The site on this target poses a mixed problem. Part of it is greasy, with F53 and M61 exposed and A44 and V45 along a strand. Around that lie charges of both signs: E46, E49, D58 and E69 are acidic, R57 and R62 basic. A binder has to cover the greasy parts while placing its own charges opposite the right partners.

The target is a putative lipoprotein from a Campylobacterota bacterium, and the sequence may be only one of its domains.

Target sequence: MKPQPKKESWVVLIKSPKIKFHDIGYIIKDGEDVTLQLYSAGTAVESFEINHFICTRDGCMRKSSFNAEYLNSAYDDDLLKDLLMRRPIFDGKNLQKLQDGFEQKIKSKEYDILYKVTVDTLYFKDKKNHILFKLKRQ

The binder is a nanobody, a single antibody domain that binds mainly through three loops, CDR1 to CDR3.

Starting binder sequence: QVQLQESGGGLVQAGGSLRLSCAASGSIDSKYAMGWYRQAPGKQREFVAISDSRGTLYAGSVKGRFTISRDNAKNTVYLQMNSLEPEDTAVYYCNVRRFLDNYWGQGTQVTVSA

Computed backbone of the complex, before any changes:
């Protein structure tokens, strides 16, 4: 029925109150649907499937519920999807172009974000909520 | 491996009701999410409803008119569709998923005439 989705390999670093991970992950894009699969020593240990909702190993939930449980309840519903698609977040707020990508610095009462995307990397850090998410193309 | 068999589609007049069924073969437990998606001609597949251990979720366009339920003893999920509208016309797909597993049925046509 459809072409197989592309599977891209990344070194993934996640440091947050809920998740600590540093190993290989795969990002699989299928139209507007995106999945991050996390592997430790060759074994799949977690999956975040994002479509209308977000499914984890433990079940599916609304995007706002995912943000409240795993990220920050003040983030917009599309934040995780935008990170995995390596697109601007918060509708492009404070977007500054770089030679090989872009960055955004977004500060409010609820978060303090530095987000930088290049061809081969992604860096997302929220200093206020102690969330770090990094991708490096393998 | 999980194989899915949908049934219950057909032609119905606006305002009518249909009940879709999807039977799953293989080892399925309550941790699997079972649900329904639909695709109208020329449109992208869209979410309809899902049932898992956390409860149920519905697309806004069907909330209040459609009810998902499941019978874990039979590995079967149902979609009761009431107050059908022509805009509900689509192929309806059963979906069963858990972690890295993601299975789709062949689809069943639902056509709602004015």
């Amino acid at each position: 029925m459809k072409p197989q989705p592309k599977k891209e390999s990344w070194v993934v670093l996640i440091k947050s109150p809920k998740i600590k991970f540093h190993d290989i992950g795969y990002i699989i894009k299928d139209g507007e649907d995106v999945t991050l699969q996390l592997y430790s020593a060759g074994t799949a240990v977690e999956s975040f499937e994002i479509n209308h909702f977000i499914c984890t190993r433990d079940g599916c939930m609304r995007k706002s519920s995912f943000n409240a449980e795993y990220l920050n309840s003040a983030y917009d519903d599309d934040l995780l999807k935008d990170l995995l698609m390596r697109r601007p977040i918060f509708d492009g707020k404070n977007l500054q172009k770089l030679q090989d990508g872009f960055e955004q610095k977004i500060k409010s009462k609820e978060y303090d974000i530095l987000y930088k995307v290049t061809v081969d990397t992604l860096y997302f850090k929220d200093k206020k909520n102690h969330i770090l998410f990094k991708l490096k193309r393998q | 491996q999980v194989q899915l068999q949908e049934s219950g589609g057909g032609l119905v007049q606006a305002g009518g009701s249909l009940r879709l069924s999807c039977a799953a073969s293989g080892s399925i437990d309550s941790k699997y999410a079972m649900g329904w998606y639909r695709q109208a001609p020329g449109k992208q597949r869209e979410f309809v409803a899902i049932s898992d251990s956390r409860g149920t979720l519905y697309a806004g366009s069907v909330k209040g008119r459609f009810t998902i339920s499941r019978d874990n003893a039979k590995n079967t999920v149902y979609l009761q569709m009431n107050s059908l509208e022509p805009e509900d016309t689509a192929v309806y797909y059963c979906n069963v998923r858990r972690f890295l597993d993601n299975y789709w049925g062949q689809g069943t046509q639902v056509t709602v005439s004015a």

Residues are numbered sequentially along each chain, not by an antibody scheme. Everything that follows, structures and outcomes alike, came from computation; nothing was measured in a laboratory.

In the starting model, the binder's F47, I50 and L57 covered the target's F53, with L57 also reaching M61 and R62. The binder's F99 and L100 lay along the strand at A44. R97 and R54 formed salt bridges with the target's E49 and E69, and the side chain of D52 hydrogen-bonded to the backbone of C60. Each step made one change to the best design so far, which I'll call the template.

### Step 1: F99M

With F99M applied, binding to the target was presumably reduced, and by a wide margin, so the template stayed as it was. F99 sits in the binder's CDR3, where its ring packed against the target's A44, V45, E46, S47 and R57. With methionine, the model no longer settled on a trustworthy placement. Methionine is also large and greasy, so the contacts alone don't explain so big a loss.

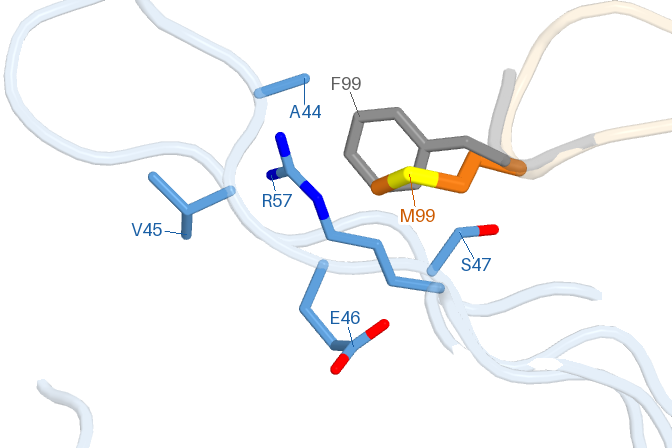
F99M laid onto the earlier design's pose, with the old side chain in gray, the new one in orange and the target's A44, V45, E46, S47 and R57 in blue. Each close-up shows one of several predicted models, with close polar atoms joined by dashes; the discussion ignores those that don't recur across predictions.

### Step 2: L57G

In this binder, L57G was predicted to reduce binding severely, and the template was kept. L57, in CDR2, had been covering the target's F53, M61 and R62. Glycine has no side chain to do that job, and the binder's predicted position became unreliable. The likely reason is the lost greasy surface.

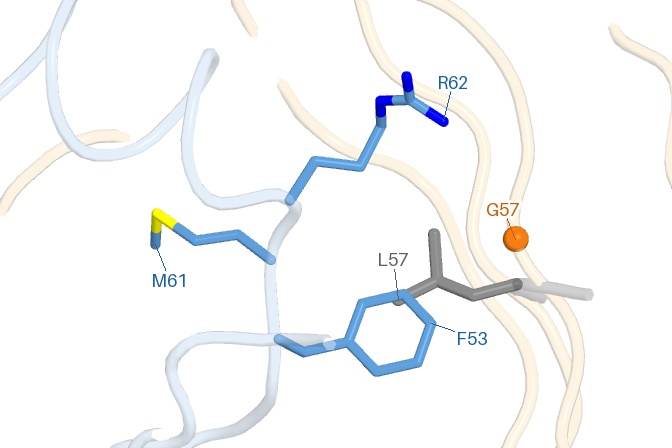
L57G beside the target's F53, M61 and R62.

### Step 3: R97T

With R97T, the predicted hold of the binder on the target loosened greatly, and the template did not change. R97, in CDR3, had paired its positive charge with the target's E49. Threonine is shorter and neutral, so it cannot form that salt bridge. Losing the charge pair probably mattered, as the model could no longer place the binder with confidence.

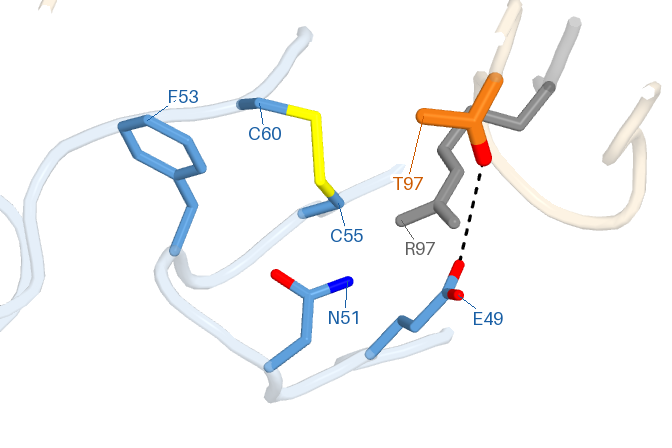
R97T near the target's E49, N51, F53, C55 and C60.

### Step 4: N102S

With N102S in place, the binder plausibly bound the target much worse, by the model's reckoning, and the template stood. N102 is near the end of CDR3 and made only slight contact with the target's E49. Serine is polar too, only smaller. The predicted pose was lost all the same, and so faint a contact doesn't account for that.

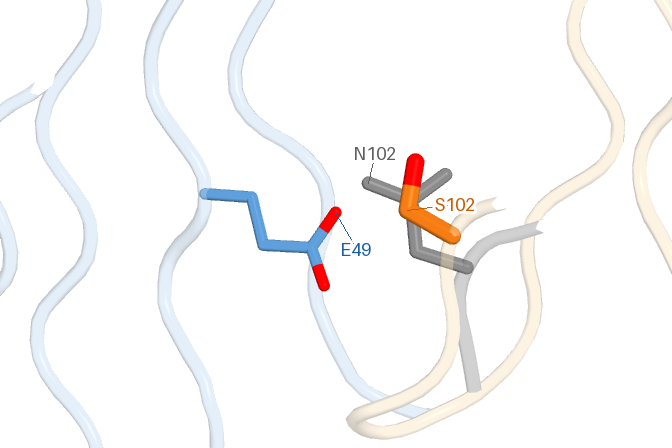
N102S close to the target's E49.

### Step 5: S53L

With S53L applied, binding to the target was presumably maintained, at about the same level. That was no gain, so the template kept its serine. S53, in CDR2, had only grazed the target's D58, and the leucine made no lasting contact with the target at all. Little was there to lose, which may be why little changed.

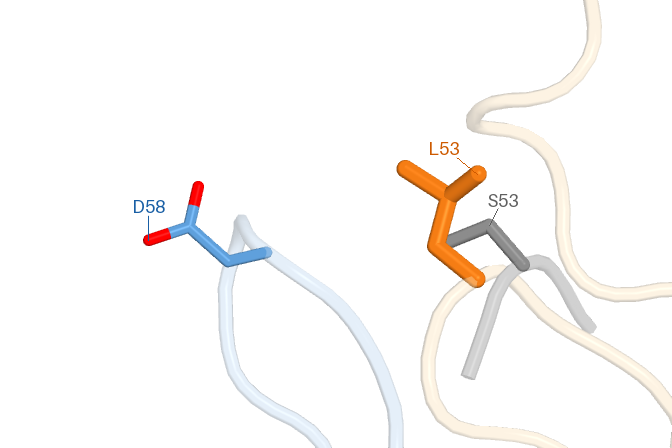
S53L by the target's D58.

### Step 6: S53E

In this binder, S53E was predicted to reduce binding drastically, so serine stayed in the template. This was the same CDR2 position, beside the target's D58. Glutamate brings a negative charge up to a residue that is already negative, and repulsion between the two is a reasonable inference. The model gave no dependable placement for this variant.

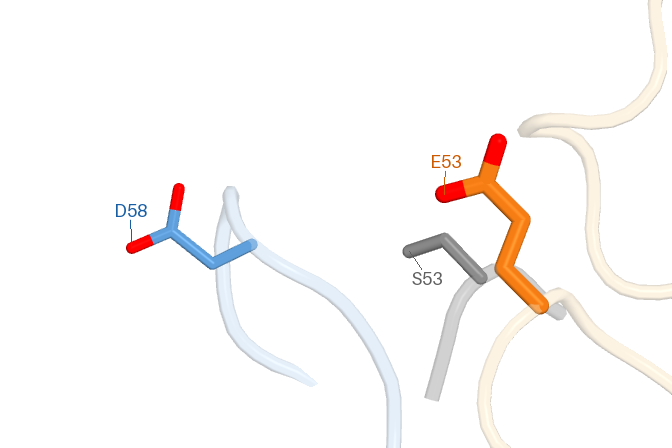
S53E by the target's D58.

### Step 7: R54L

With R54L, the binder's hold on the target was predicted to loosen, plainly though not as drastically as in some other steps. The template kept R54. That CDR2 arginine had done two jobs: it lay against the target's G59 and M61, and it formed a salt bridge with E69. Leucine can still offer greasy surface but has no charge for E69, which likely explains the loss. Its predicted pose was not reliable either.

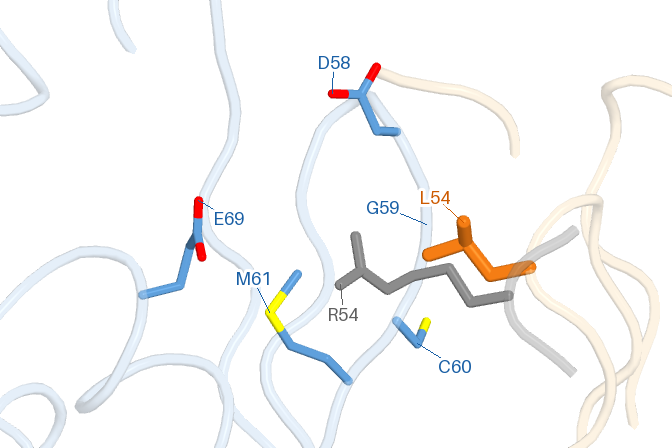
R54L among the target's D58, G59, C60, M61 and E69.

### Step 8: A33V

With A33V in place, the binder plausibly bound the target far worse, according to the prediction, and the template was unchanged. A33, in CDR1, made only light contact with the target's C60. Valine is just a little larger and equally greasy, yet the model lost its confident placement. One inference is that there was little spare room here.

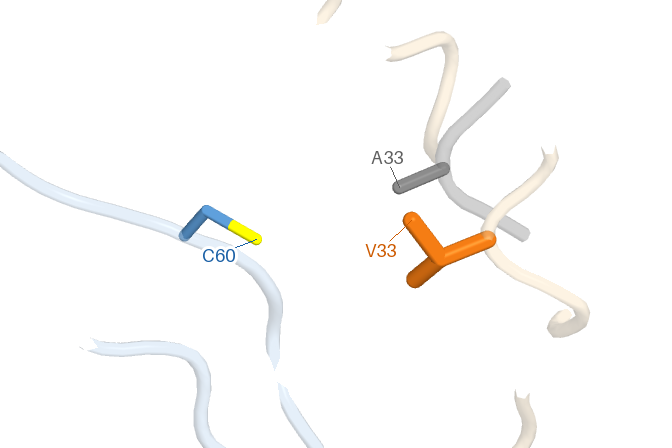
A33V next to the target's C60.

### Step 9: D52K

With D52K applied, binding to the target was presumably reduced, again by a large margin, and D52 remained in the template. The side chain of this CDR2 aspartate had hydrogen-bonded to the backbone of the target's C60. Lysine is longer and carries the opposite charge. It probably could not take over the aspartate's role in the same space, and no convincing pose came out.

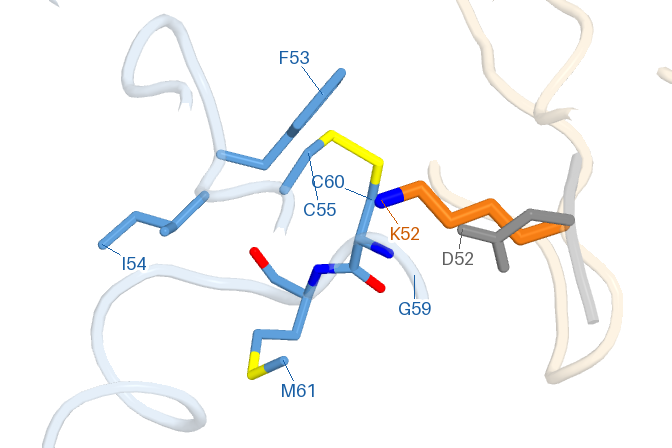
D52K laid onto the earlier design's pose, with the target's F53, I54, C55, G59, C60 and M61.

### Step 10: A33Y

In this binder, A33Y was predicted to reduce binding heavily, leaving the template as before. The CDR1 position was the one near the target's C60 where valine had already failed in the model. Tyrosine is much bulkier than either alanine or valine, so crowding is again the simplest inference. The model could not place this variant reliably.

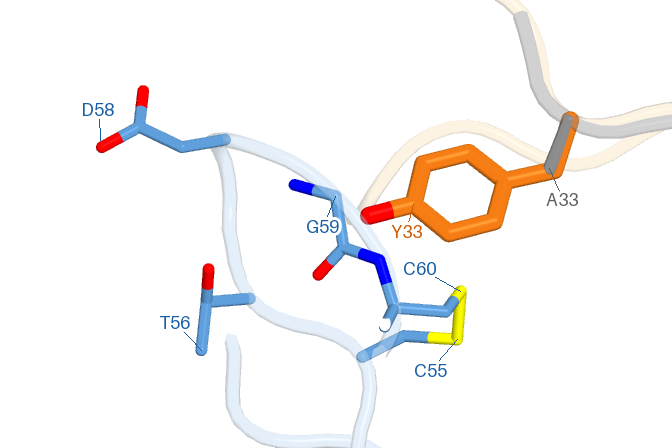
A33Y laid onto the earlier design's pose, with the target's C55, T56, D58, G59 and C60.

### Step 11: L57I

With L57I, the predicted hold of the binder on the target tightened, and the change was carried forward: the template now had I57. Leucine and isoleucine have the same atoms, branched differently. The new side chain covered the same target residues as the old one, F53, M61 and R62. The contact pattern therefore doesn't show where the gain came from; a better fit of shape is possible.

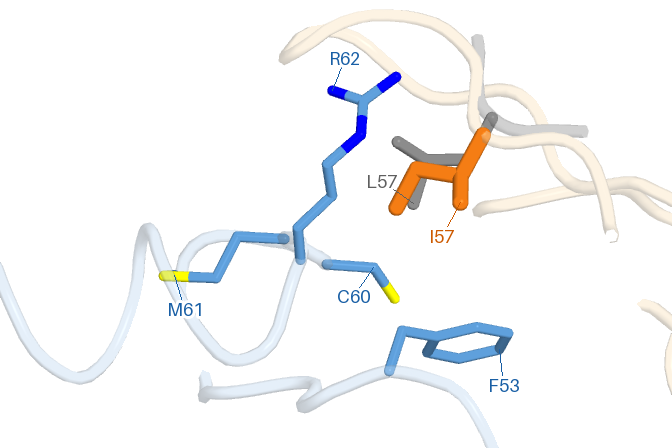
L57I against the target's F53, C60, M61 and R62.

### Step 12: L100I

With L100I in place, the binder plausibly bound the target about the same, as modelled, so the template kept L100. This CDR3 leucine had rested on the target's Q37 and A44. Isoleucine still covered A44 but gave up Q37. The greasy contact with A44 may have been enough to hold things level.

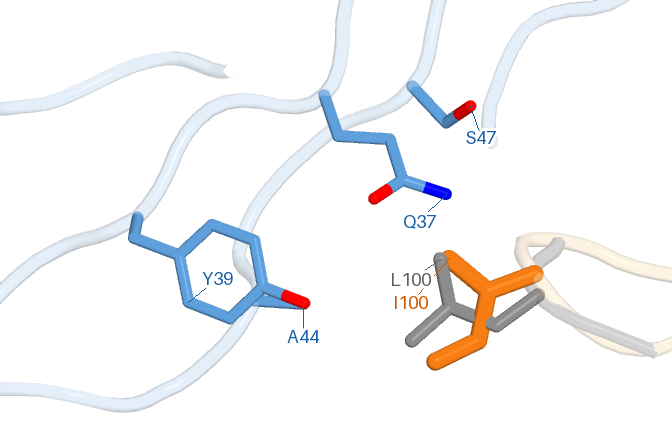
L100I beside the target's Q37, Y39, A44 and S47.

### Step 13: I57V

With I57V applied, binding to the target was presumably reduced, a plain loss, and the template held on to I57. Valine is also branched and greasy, but one carbon shorter. In the model it fell away from the target's F53 and M61 and only just met R62. The missing reach probably explains the result.

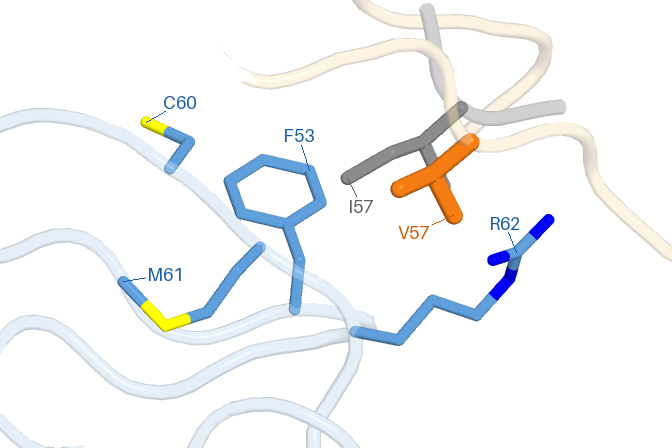
I57V against the target's F53, C60, M61 and R62.

### Step 14: F99R

In this binder, F99R was predicted to reduce binding by a wide margin, so F99 stayed in the template. The CDR3 phenylalanine was still packed against the target's A44, V45, E46, S47 and R57. Arginine puts a positive charge where a greasy side chain had been, which likely suits A44 and V45 poorly. The model found no pose it could trust.

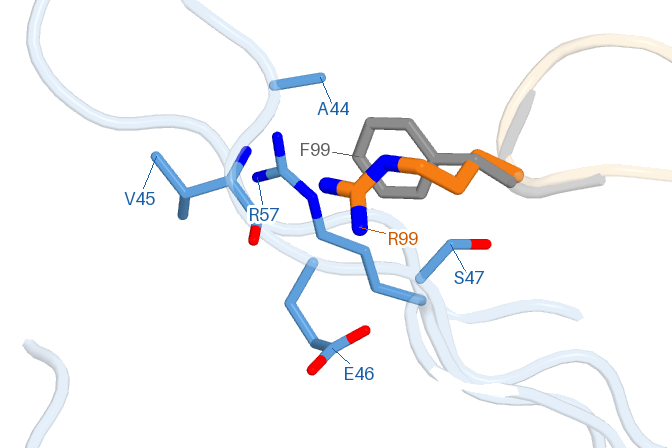
F99R laid onto the earlier design's pose, with the target's A44, V45, E46, S47 and R57.

### Step 15: I57A

With I57A, the predicted hold of the binder on the target loosened greatly, and I57 stayed in the template. Alanine is greasy but very small, so it probably left the target's F53, M61 and R62 largely uncovered. The binder's placement was no longer dependable in the model.

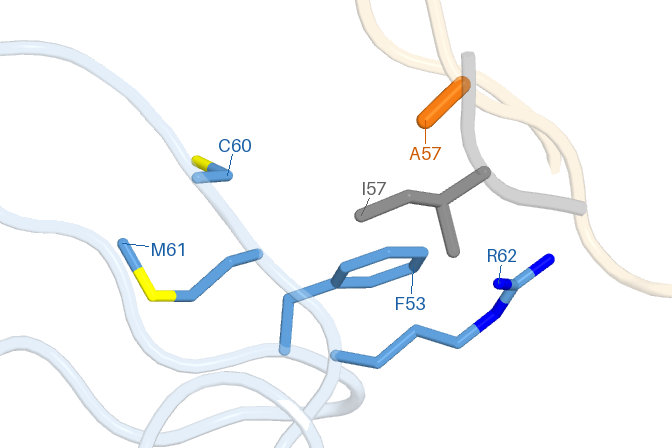
I57A against the target's F53, C60, M61 and R62.

### Step 16: D52S

With D52S in place, the binder plausibly bound the target better, by prediction, and serine joined I57 in the template. Its side chain kept the hydrogen bond to the backbone of the target's C60 and also packed against that residue. Serine is smaller than aspartate and uncharged. A likely reason for the gain is that it kept the polar contact while sitting closer, without a charge to bury.

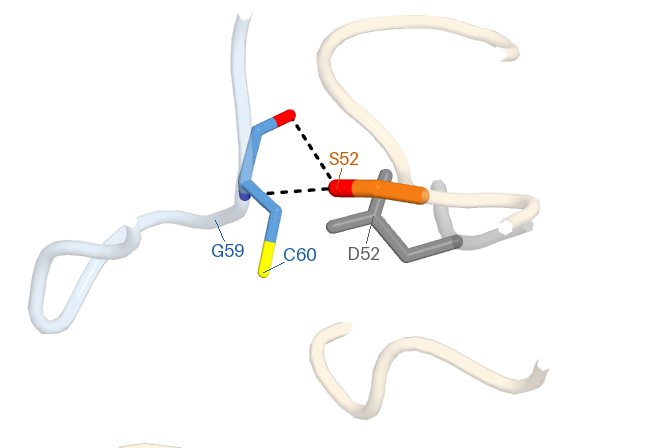
D52S at the target's G59 and C60.

### Step 17: F99M

With F99M applied, binding to the target was presumably enhanced, and M99 entered the template. This same change had lost badly in the starting design, but the template now carried I57 and S52. Here methionine kept all five of the phenylalanine's target contacts: A44, V45, E46, S47 and R57. Elsewhere, the side chain of the binder's R98 gained a hydrogen bond to the backbone of the target's R57, while S52 shifted its packing from C60 to G59. That new bond may have helped. Whether I57, S52 or both made methionine acceptable was not tested.

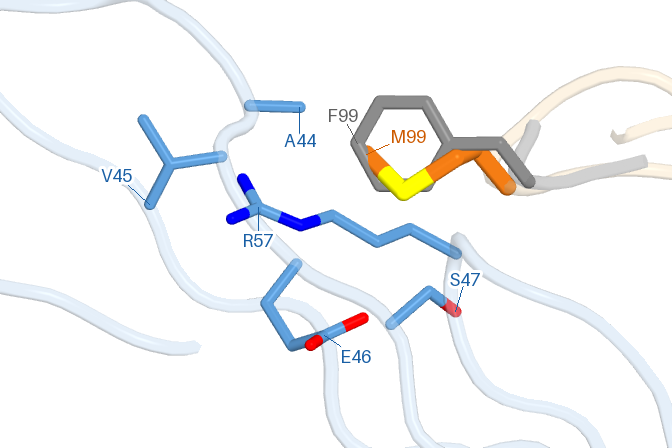
F99M in the later template, with the target's A44, V45, E46, S47 and R57.

### The design after the last step

The best design overall carried L57I/D52S/F99M, and it was predicted to bind far better than the starting one.

Final binder sequence: QVQLQESGGGLVQAGGSLRLSCAASGSIDSKYAMGWYRQAPGKQREFVAISSSRGTIYAGSVKGRFTISRDNAKNTVYLQMNSLEPEDTAVYYCNVRRMLDNYWGQGTQVTVSA

In its model, the salt bridges from R97 to E49 and from R54 to E69 were both present. The side chain of the binder's S53 also hydrogen-bonded to the backbone of the target's D58.

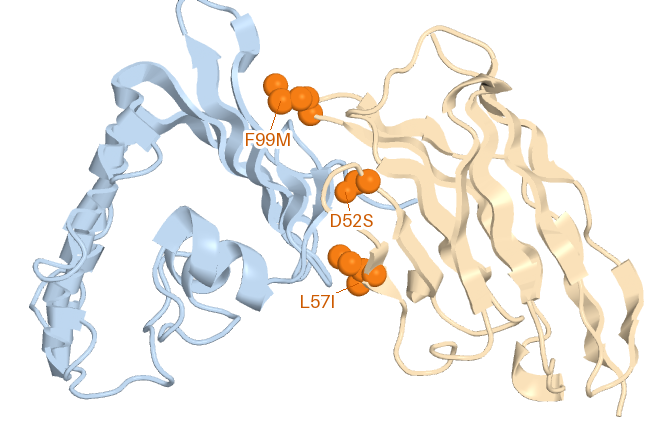
The whole complex, with the target in pale blue, the binder in pale orange and the side chains that differ from the start as orange spheres.

### What this target wants from a binder

The predictions favor a greasy side chain of the right size at binder position 57, facing the target's F53, M61 and R62. Isoleucine did best, leucine came next, and valine, alanine and glycine all lost.

At position 52 they favor a small polar residue that can reach the backbone of C60. Serine beat aspartate, and lysine should be avoided.

Positive charge belongs at positions 97 and 54, opposite E49 and E69, though only one replacement was tried at each. Negative charge is best kept away from position 53, near D58, where serine and leucine came out alike.

Position 33 favors staying small, since both larger residues failed. Position 100 accepted leucine or isoleucine. N102 is best left alone, for reasons the contacts don't reveal.

Position 99 needs the most care. Arginine did badly there, while methionine failed in one background and gained in another. The lesson is a modest one: a large uncharged side chain suits the strand at A44 and V45, but which one is best seems to depend on the rest of the binder.